Interviewer: What surface of the target does this binder cover?

Designer: The target is a GrdX family protein from Gemella, possibly just one domain of it. The binder, a 64-residue minibinder, lays two helices over a helical stretch near the target's C-terminus and the neighbouring loops, a surface of both hydrophobic and charged side chains. Every structure and binding outcome here is computed rather than measured.

Interviewer: The target's sequence is MKLITNNPRFSKEKFKDIEVEYHDIDYLEVLKKVRDYVHENWEVVTHPLYGSVKPNETIYRSVVIKESTDLDVASINLISEAVGTFEKFRKNKEVPHWTDRVKDDFSVIDHDLLSNAIKRIL

The starting binder, our first reference, is GSDEIEELVEELITEFIYLVKYFRKRLEDYANESEKEKSALYKAVRQLVKNRKKELEEIMKELQ

The first trial is Lys36→Gln, in the binder's second helix, where the lysine rests against the target's Pro96. Is that likely to hurt the interaction?

Designer: No, the predicted interaction stays about the same, so the reference stands. Glutamine touches the target's Pro96 and Trp98, which suggests this contact doesn't need a positive charge.

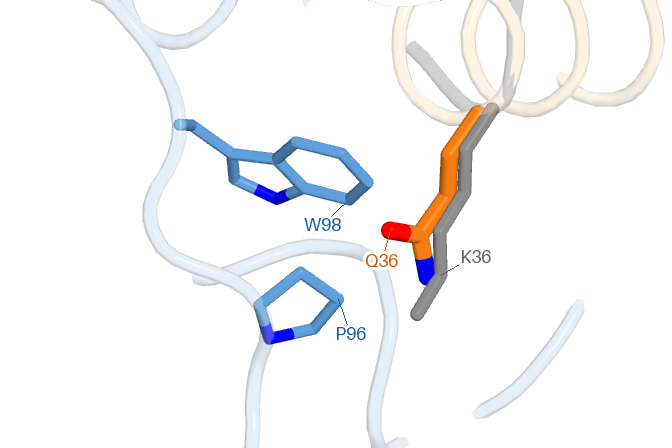
Lys36→Gln beside the target's Pro96 and Trp98, with the old side chain gray, the new one orange and target residues blue. Here and below, any dashes link polar atoms that lie close in one sampled model; the text goes by what most predictions agree on, which may be fewer bonds.

Interviewer: Leu48, also in the second helix, lies against the target's Ile109, Asp112 and Leu113. True or false: Leu48→Lys boosts predicted affinity.

Designer: False; it falls steeply, and the model finds no reliable placement for the binder. Lysine might pair with the target's Asp112, but burying a charge beside two hydrophobic side chains probably costs much more.

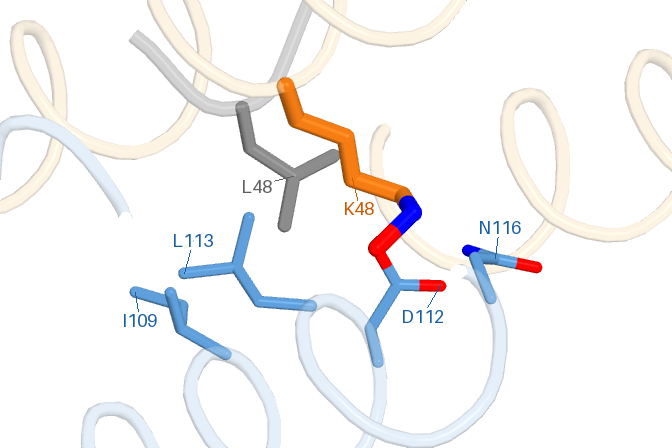
Leu48→Lys with the target's Ile109, Asp112, Leu113 and Asn116.

Interviewer: In the first helix, Tyr22 only grazes the target's Asp104, Asp105 and Val108. Does Tyr22→Lys make a stronger predicted partner?

Designer: No, a weaker one, with no dependable pose. The nearby acids look inviting for lysine, and such light contacts don't explain the loss. The ring may help shield the edge of the interface.

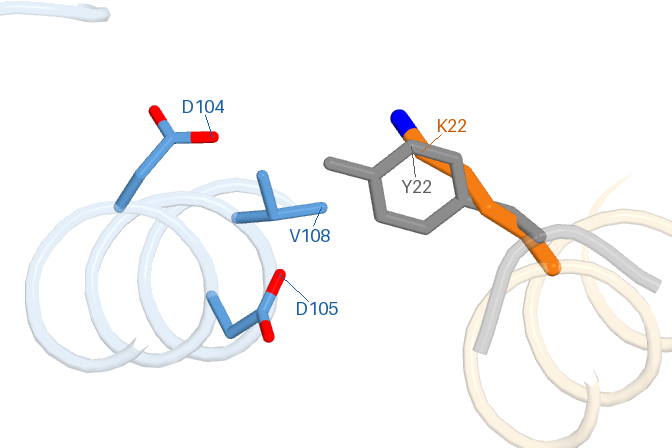
Tyr22→Lys near the target's Asp104, Asp105 and Val108.

Interviewer: The binder's Tyr30 lies on the target's Arg101 and Val102 and hydrogen-bonds to Asp105. Its Glu55 hydrogen-bonds to the target's Tyr50 and forms a salt bridge with Arg120. Is Tyr30→Glu/Glu55→Lys likely to hurt?

Designer: Yes, badly, and the predicted pose becomes uncertain. One change puts an acid near the target's Asp105, the other a positive charge near its Arg120. Either repulsion could be responsible.

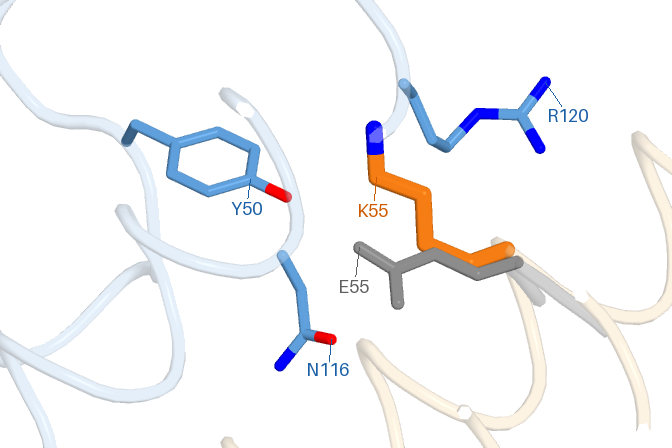
Glu55→Lys with the target's Tyr50, Asn116 and Arg120.

Interviewer: True or false: Glu55→Tyr, replacing that same partner of the target's Tyr50 and Arg120, raises predicted affinity.

Designer: True, it goes up, and this becomes the reference. Tyrosine lies against the target's Asn116 and Arg120. The glutamate's polar bonds go, as does a salt bridge from the binder's Glu11 to the target's Lys119. A broad, uncharged ring against arginine apparently more than makes up for them.

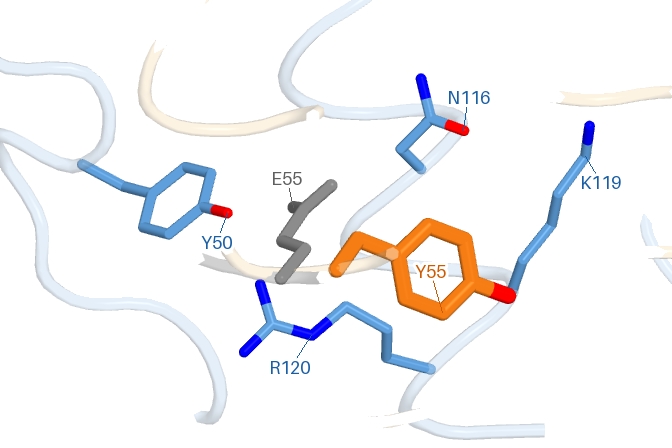
Glu55→Tyr among the target's Tyr50, Asn116, Lys119 and Arg120.

Interviewer: Leu12, in the first helix, now just brushes the target's Asn116. Does Leu12→Asn give a stronger predicted partner?

Designer: Yes, a stronger one, and it is carried forward. Asparagine makes no lasting contact with the target, so contacts don't account for the gain. A polar residue may simply suit this fringe position.

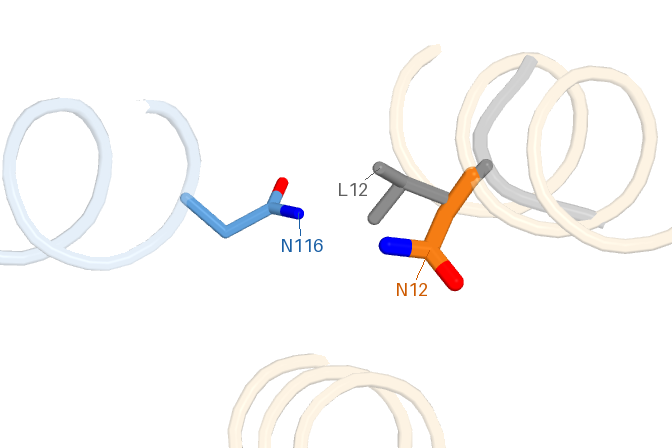
Leu12→Asn near the target's Asn116.

Interviewer: The binder's Arg24 has no regular contact with the target, while its Asn51 hydrogen-bonds to the target's Tyr50 and touches Leu113. Is Arg24→Lys/Asn51→Val likely to hurt?

Designer: No, predicted binding is about level, and the reference stays. Lys24 also makes no contact, and Val51 nestles against the target's Tyr50 and Leu113. The binder's Leu48 gains a contact while its Ala40 and Ala44 lose some, so this looks like an even trade.

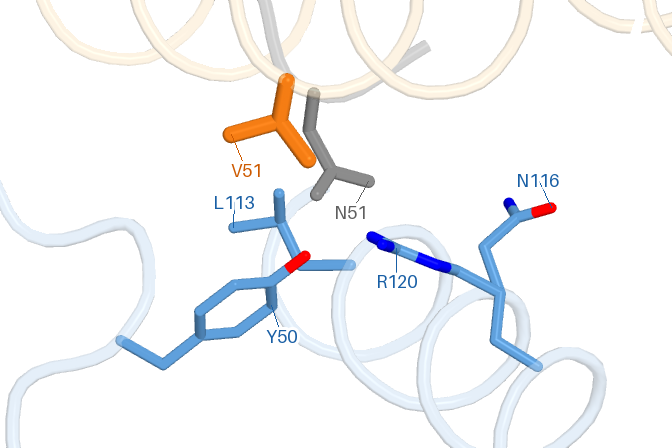
Asn51→Val with the target's Tyr50, Leu113, Asn116 and Arg120.

Interviewer: Leu19, in the first helix, touches the target's Asp112. Glu37, in the second, lies on the target's Trp98 and Val102 and hydrogen-bonds to the backbone of Thr99. True or false: Leu19→Tyr/Glu37→Ala boosts predicted affinity.

Designer: True, by a large margin, and both enter the reference. Tyr19 covers the target's Val108 as well as Asp112, and Ala37 keeps the Trp98 and Val102 contacts. The binder's Asp29 swaps a backbone hydrogen bond for a salt bridge with the target's Arg101, and its Tyr30 bonds to the backbone of Arg101 and Val102, though its Glu33 lets go of the target's Thr99. A wider ring and one less charge on a hydrophobic patch may both improve the fit; this trial can't divide the credit.

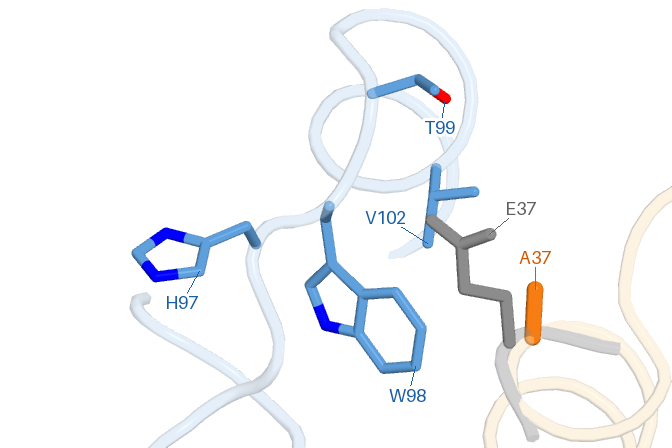
Glu37→Ala beside the target's His97, Trp98, Thr99 and Val102.

Interviewer: The binder's Tyr22 now hydrogen-bonds to the target's Asp105, and its Leu48 meets the target's Ile109 and Asp112. Does Tyr22→Glu/Leu48→Ile make a stronger predicted partner?

Designer: No, a far weaker one, without a trustworthy pose. Glutamate would face another acid, and isoleucine branches closer to the backbone than leucine, which may spoil the fit. Neither is tested alone.

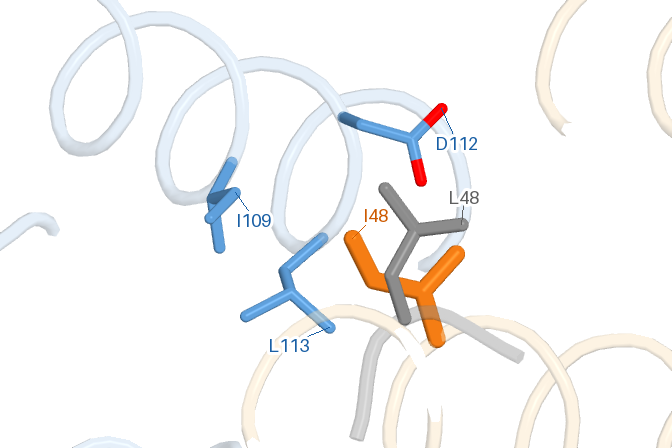
Leu48→Ile against the target's Ile109, Asp112 and Leu113.

Interviewer: In the second helix, Ala44 sits against the target's Val53, Phe106 and Ile109, and Gln47 against the target's loop at Gly51 and Ser52. Is Ala44→Leu/Gln47→Val likely to hurt?

Designer: Yes, severely; the prediction no longer settles on a pose. Leucine may be too large for its space, or valine too short and nonpolar for the loop.

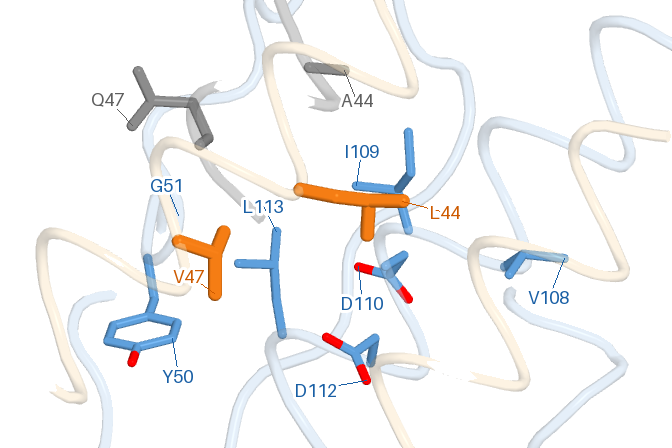
Ala44→Leu/Gln47→Val with target residues including Tyr50, Gly51, Ile109 and Leu113.

Interviewer: The binder's Glu15 forms a salt bridge with the target's Lys119, and its Ala37 touches the target's Trp98 and Val102. True or false: Glu15→Arg/Ala37→Lys raises predicted affinity.

Designer: False; it drops sharply, leaving no credible pose. Arginine turns an attraction into a likely repulsion, while lysine returns a long, charged chain to the hydrophobic patch. Either or both could be to blame.

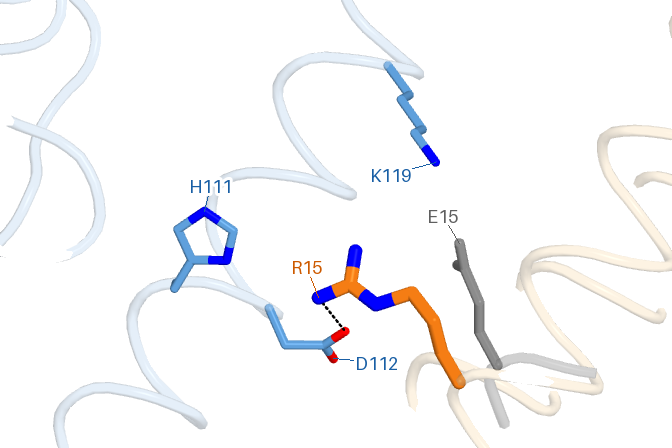
Glu15→Arg near the target's His111, Asp112 and Lys119.

Interviewer: What about Ala44→Leu alone, against the target's Val53, Phe106 and Ile109? Is that a stronger predicted partner?

Designer: No, a much weaker one, again with no reliable placement. So this change is enough to do the damage without Gln47→Val. The surroundings are hydrophobic, but they seem to leave room for little more than a methyl group.

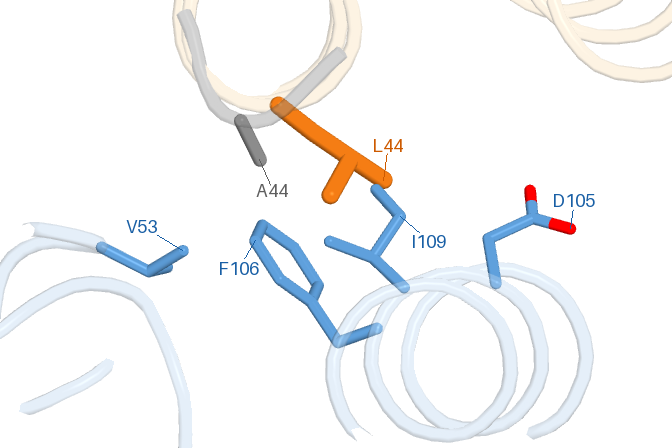
Ala44→Leu among the target's Val53, Asp105, Phe106 and Ile109.

Interviewer: Arg26, in the first helix, forms a salt bridge with the target's Asp105 and lies along its Arg101, despite the like charge. The binder's Lys36 touches the target's Pro96 and Trp98. Is Arg26→Asp/Lys36→Met likely to hurt?

Designer: Yes, greatly, and the modelled pose is unreliable. I suspect the aspartate, which would repel the target's Asp105, since position 36 tolerated glutamine earlier. Methionine isn't cleared, though.

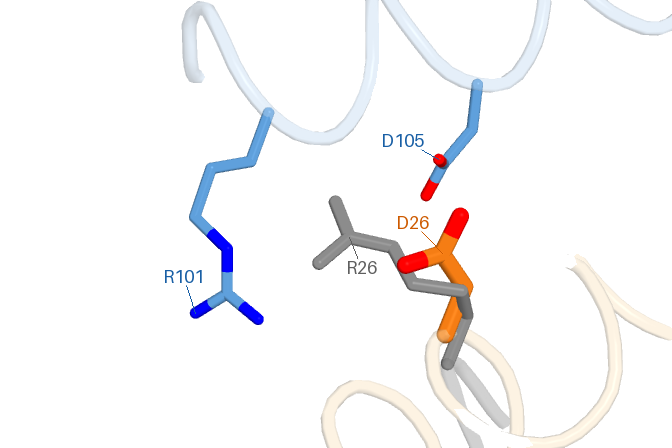
Arg26→Asp by the target's Arg101 and Asp105.

Interviewer: Arg52, in the second helix, forms a salt bridge with the target's Asp112. True or false: Arg52→Tyr boosts predicted affinity.

Designer: False; it goes down a long way, and the binder shifts. Tyrosine touches the target's Val53 instead. The binder's Ala37, Gln47 and Leu48 lose contact with the target's Trp98, Gly51 and Ile109, respectively. The salt bridge probably holds this helix in register.

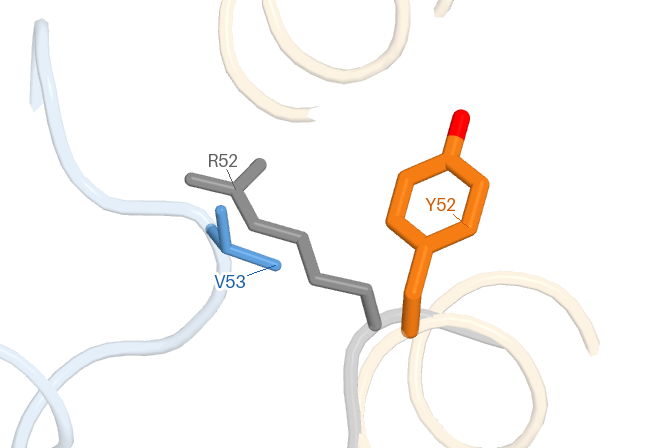
Arg52→Tyr with the target's Val53.

Interviewer: Take the binder's Arg26, against the target's Arg101 and Asp105, and its Gln47, against the target's Gly51 and Ser52. Does Arg26→Tyr/Gln47→Ser make a stronger predicted partner?

Designer: No, a far weaker one, with no clear pose. Both replacements tried at position 26 remove the bridge to the target's Asp105, a plausible common cause. But serine may also fall short of the loop.

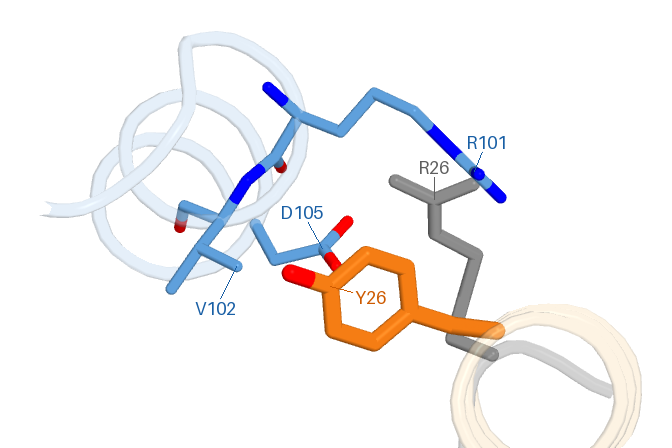
Arg26→Tyr with the target's Arg101, Val102 and Asp105.

Interviewer: Glu35, in the second helix, makes no sustained contact with the target. Is Glu35→Leu likely to hurt?

Designer: No, the predicted interaction is much the same, and the reference is unchanged. Leucine doesn't engage the target either, so its chemistry probably matters little to the interface.

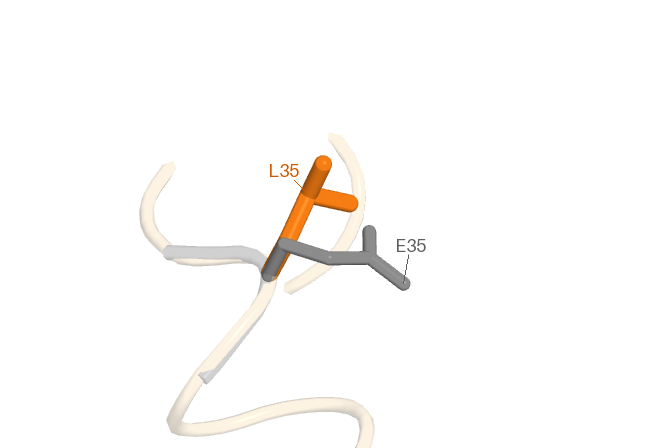
Glu35→Leu, with no target residue close enough to be drawn.

Interviewer: The binder's Lys36 touches the target's Pro96 and Trp98, and its Gln47 the target's Gly51 and Ser52. True or false: Lys36→Glu/Gln47→Val raises predicted affinity.

Designer: False; it falls heavily, and the pose is in doubt. Every variant replacing Gln47 has fared badly, hinting that the loop favors a long polar chain. Each carried a second change, however, and here the charge reversal could matter.

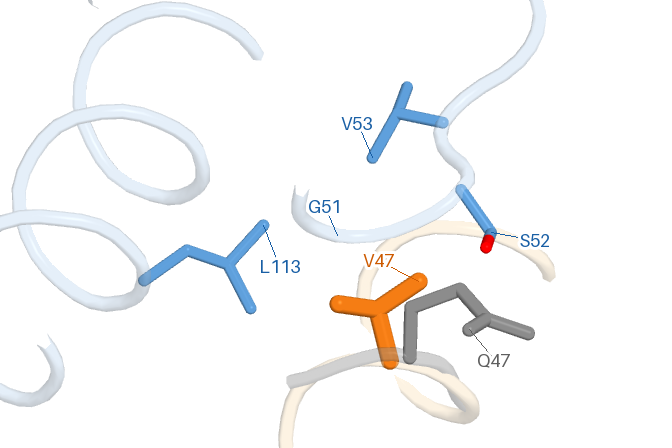
Gln47→Val beside the target's Gly51, Ser52, Val53 and Leu113.

Interviewer: The binder's Tyr19 covers the target's Val108 and Asp112, and its Ala40 touches the target's Glu57 and Trp98. Does Tyr19→Leu/Ala40→Gly make a stronger predicted partner?

Designer: No, a weaker one. Leu19 reaches only the target's Asp112, and Gly40 skims its Glu57 and Phe106. The binder's Glu33 regains the target's Thr99, while the salt bridge from binder Asp29 and the backbone bonds from binder Tyr30 disappear. That undoes much of the earlier rearrangement with Ala37 still present, hinting that Tyr19 matters. But glycine also removes packing and tends to loosen helices.

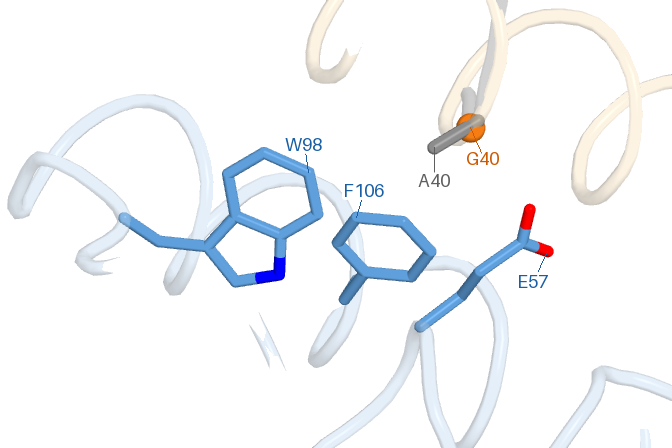
Ala40→Gly near the target's Glu57, Trp98 and Phe106.

Interviewer: Which design comes out best overall?

Designer: The one carrying Leu12→Asn/Leu19→Tyr/Glu37→Ala/Glu55→Tyr. It is predicted to bind far better than the start, with a confidently modelled interface.

Its sequence is GSDEIEELVEENITEFIYYVKYFRKRLEDYANESEKAKSALYKAVRQLVKNRKKYLEEIMKELQ

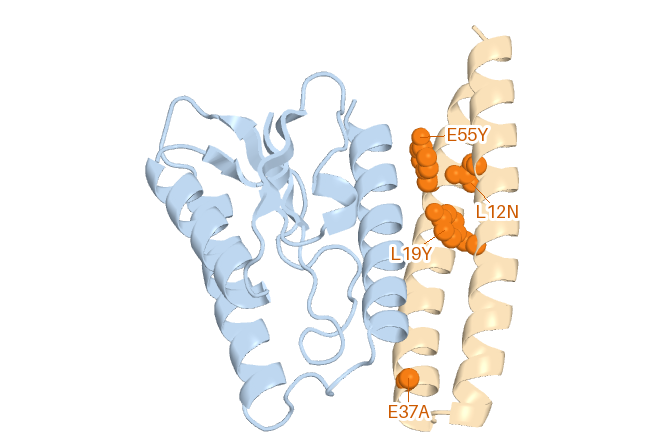
The final complex, with the target pale blue, the binder pale orange and the side chains that differ from the start as orange spheres.

Interviewer: So what does this target want from a binder?

Designer: The predictions favor a close hydrophobic fit around the target's Val108 and Ile109, supplied by the binder's Tyr19, Phe23, Ala44 and Leu48, although Phe23 is never varied. Position 44 should stay small and position 48 nonpolar. Alanines at binder positions 37 and 40 appear to suit the target's Trp98. Tyrosine is favored at 55, against the target's Arg120, and at 22 and 30, bonding to its Asp105. The fringe position 12 does better with asparagine than leucine.

Around that core, they favor matched charges: binder Arg52 with target Asp112 and, on evidence from paired changes, binder Arg26 and Glu15 with target Asp105 and Lys119. Gln47 is worth keeping with the same caveat. They argue against burying a charge, crowding position 44, or giving up those salt bridges, even for an aromatic ring.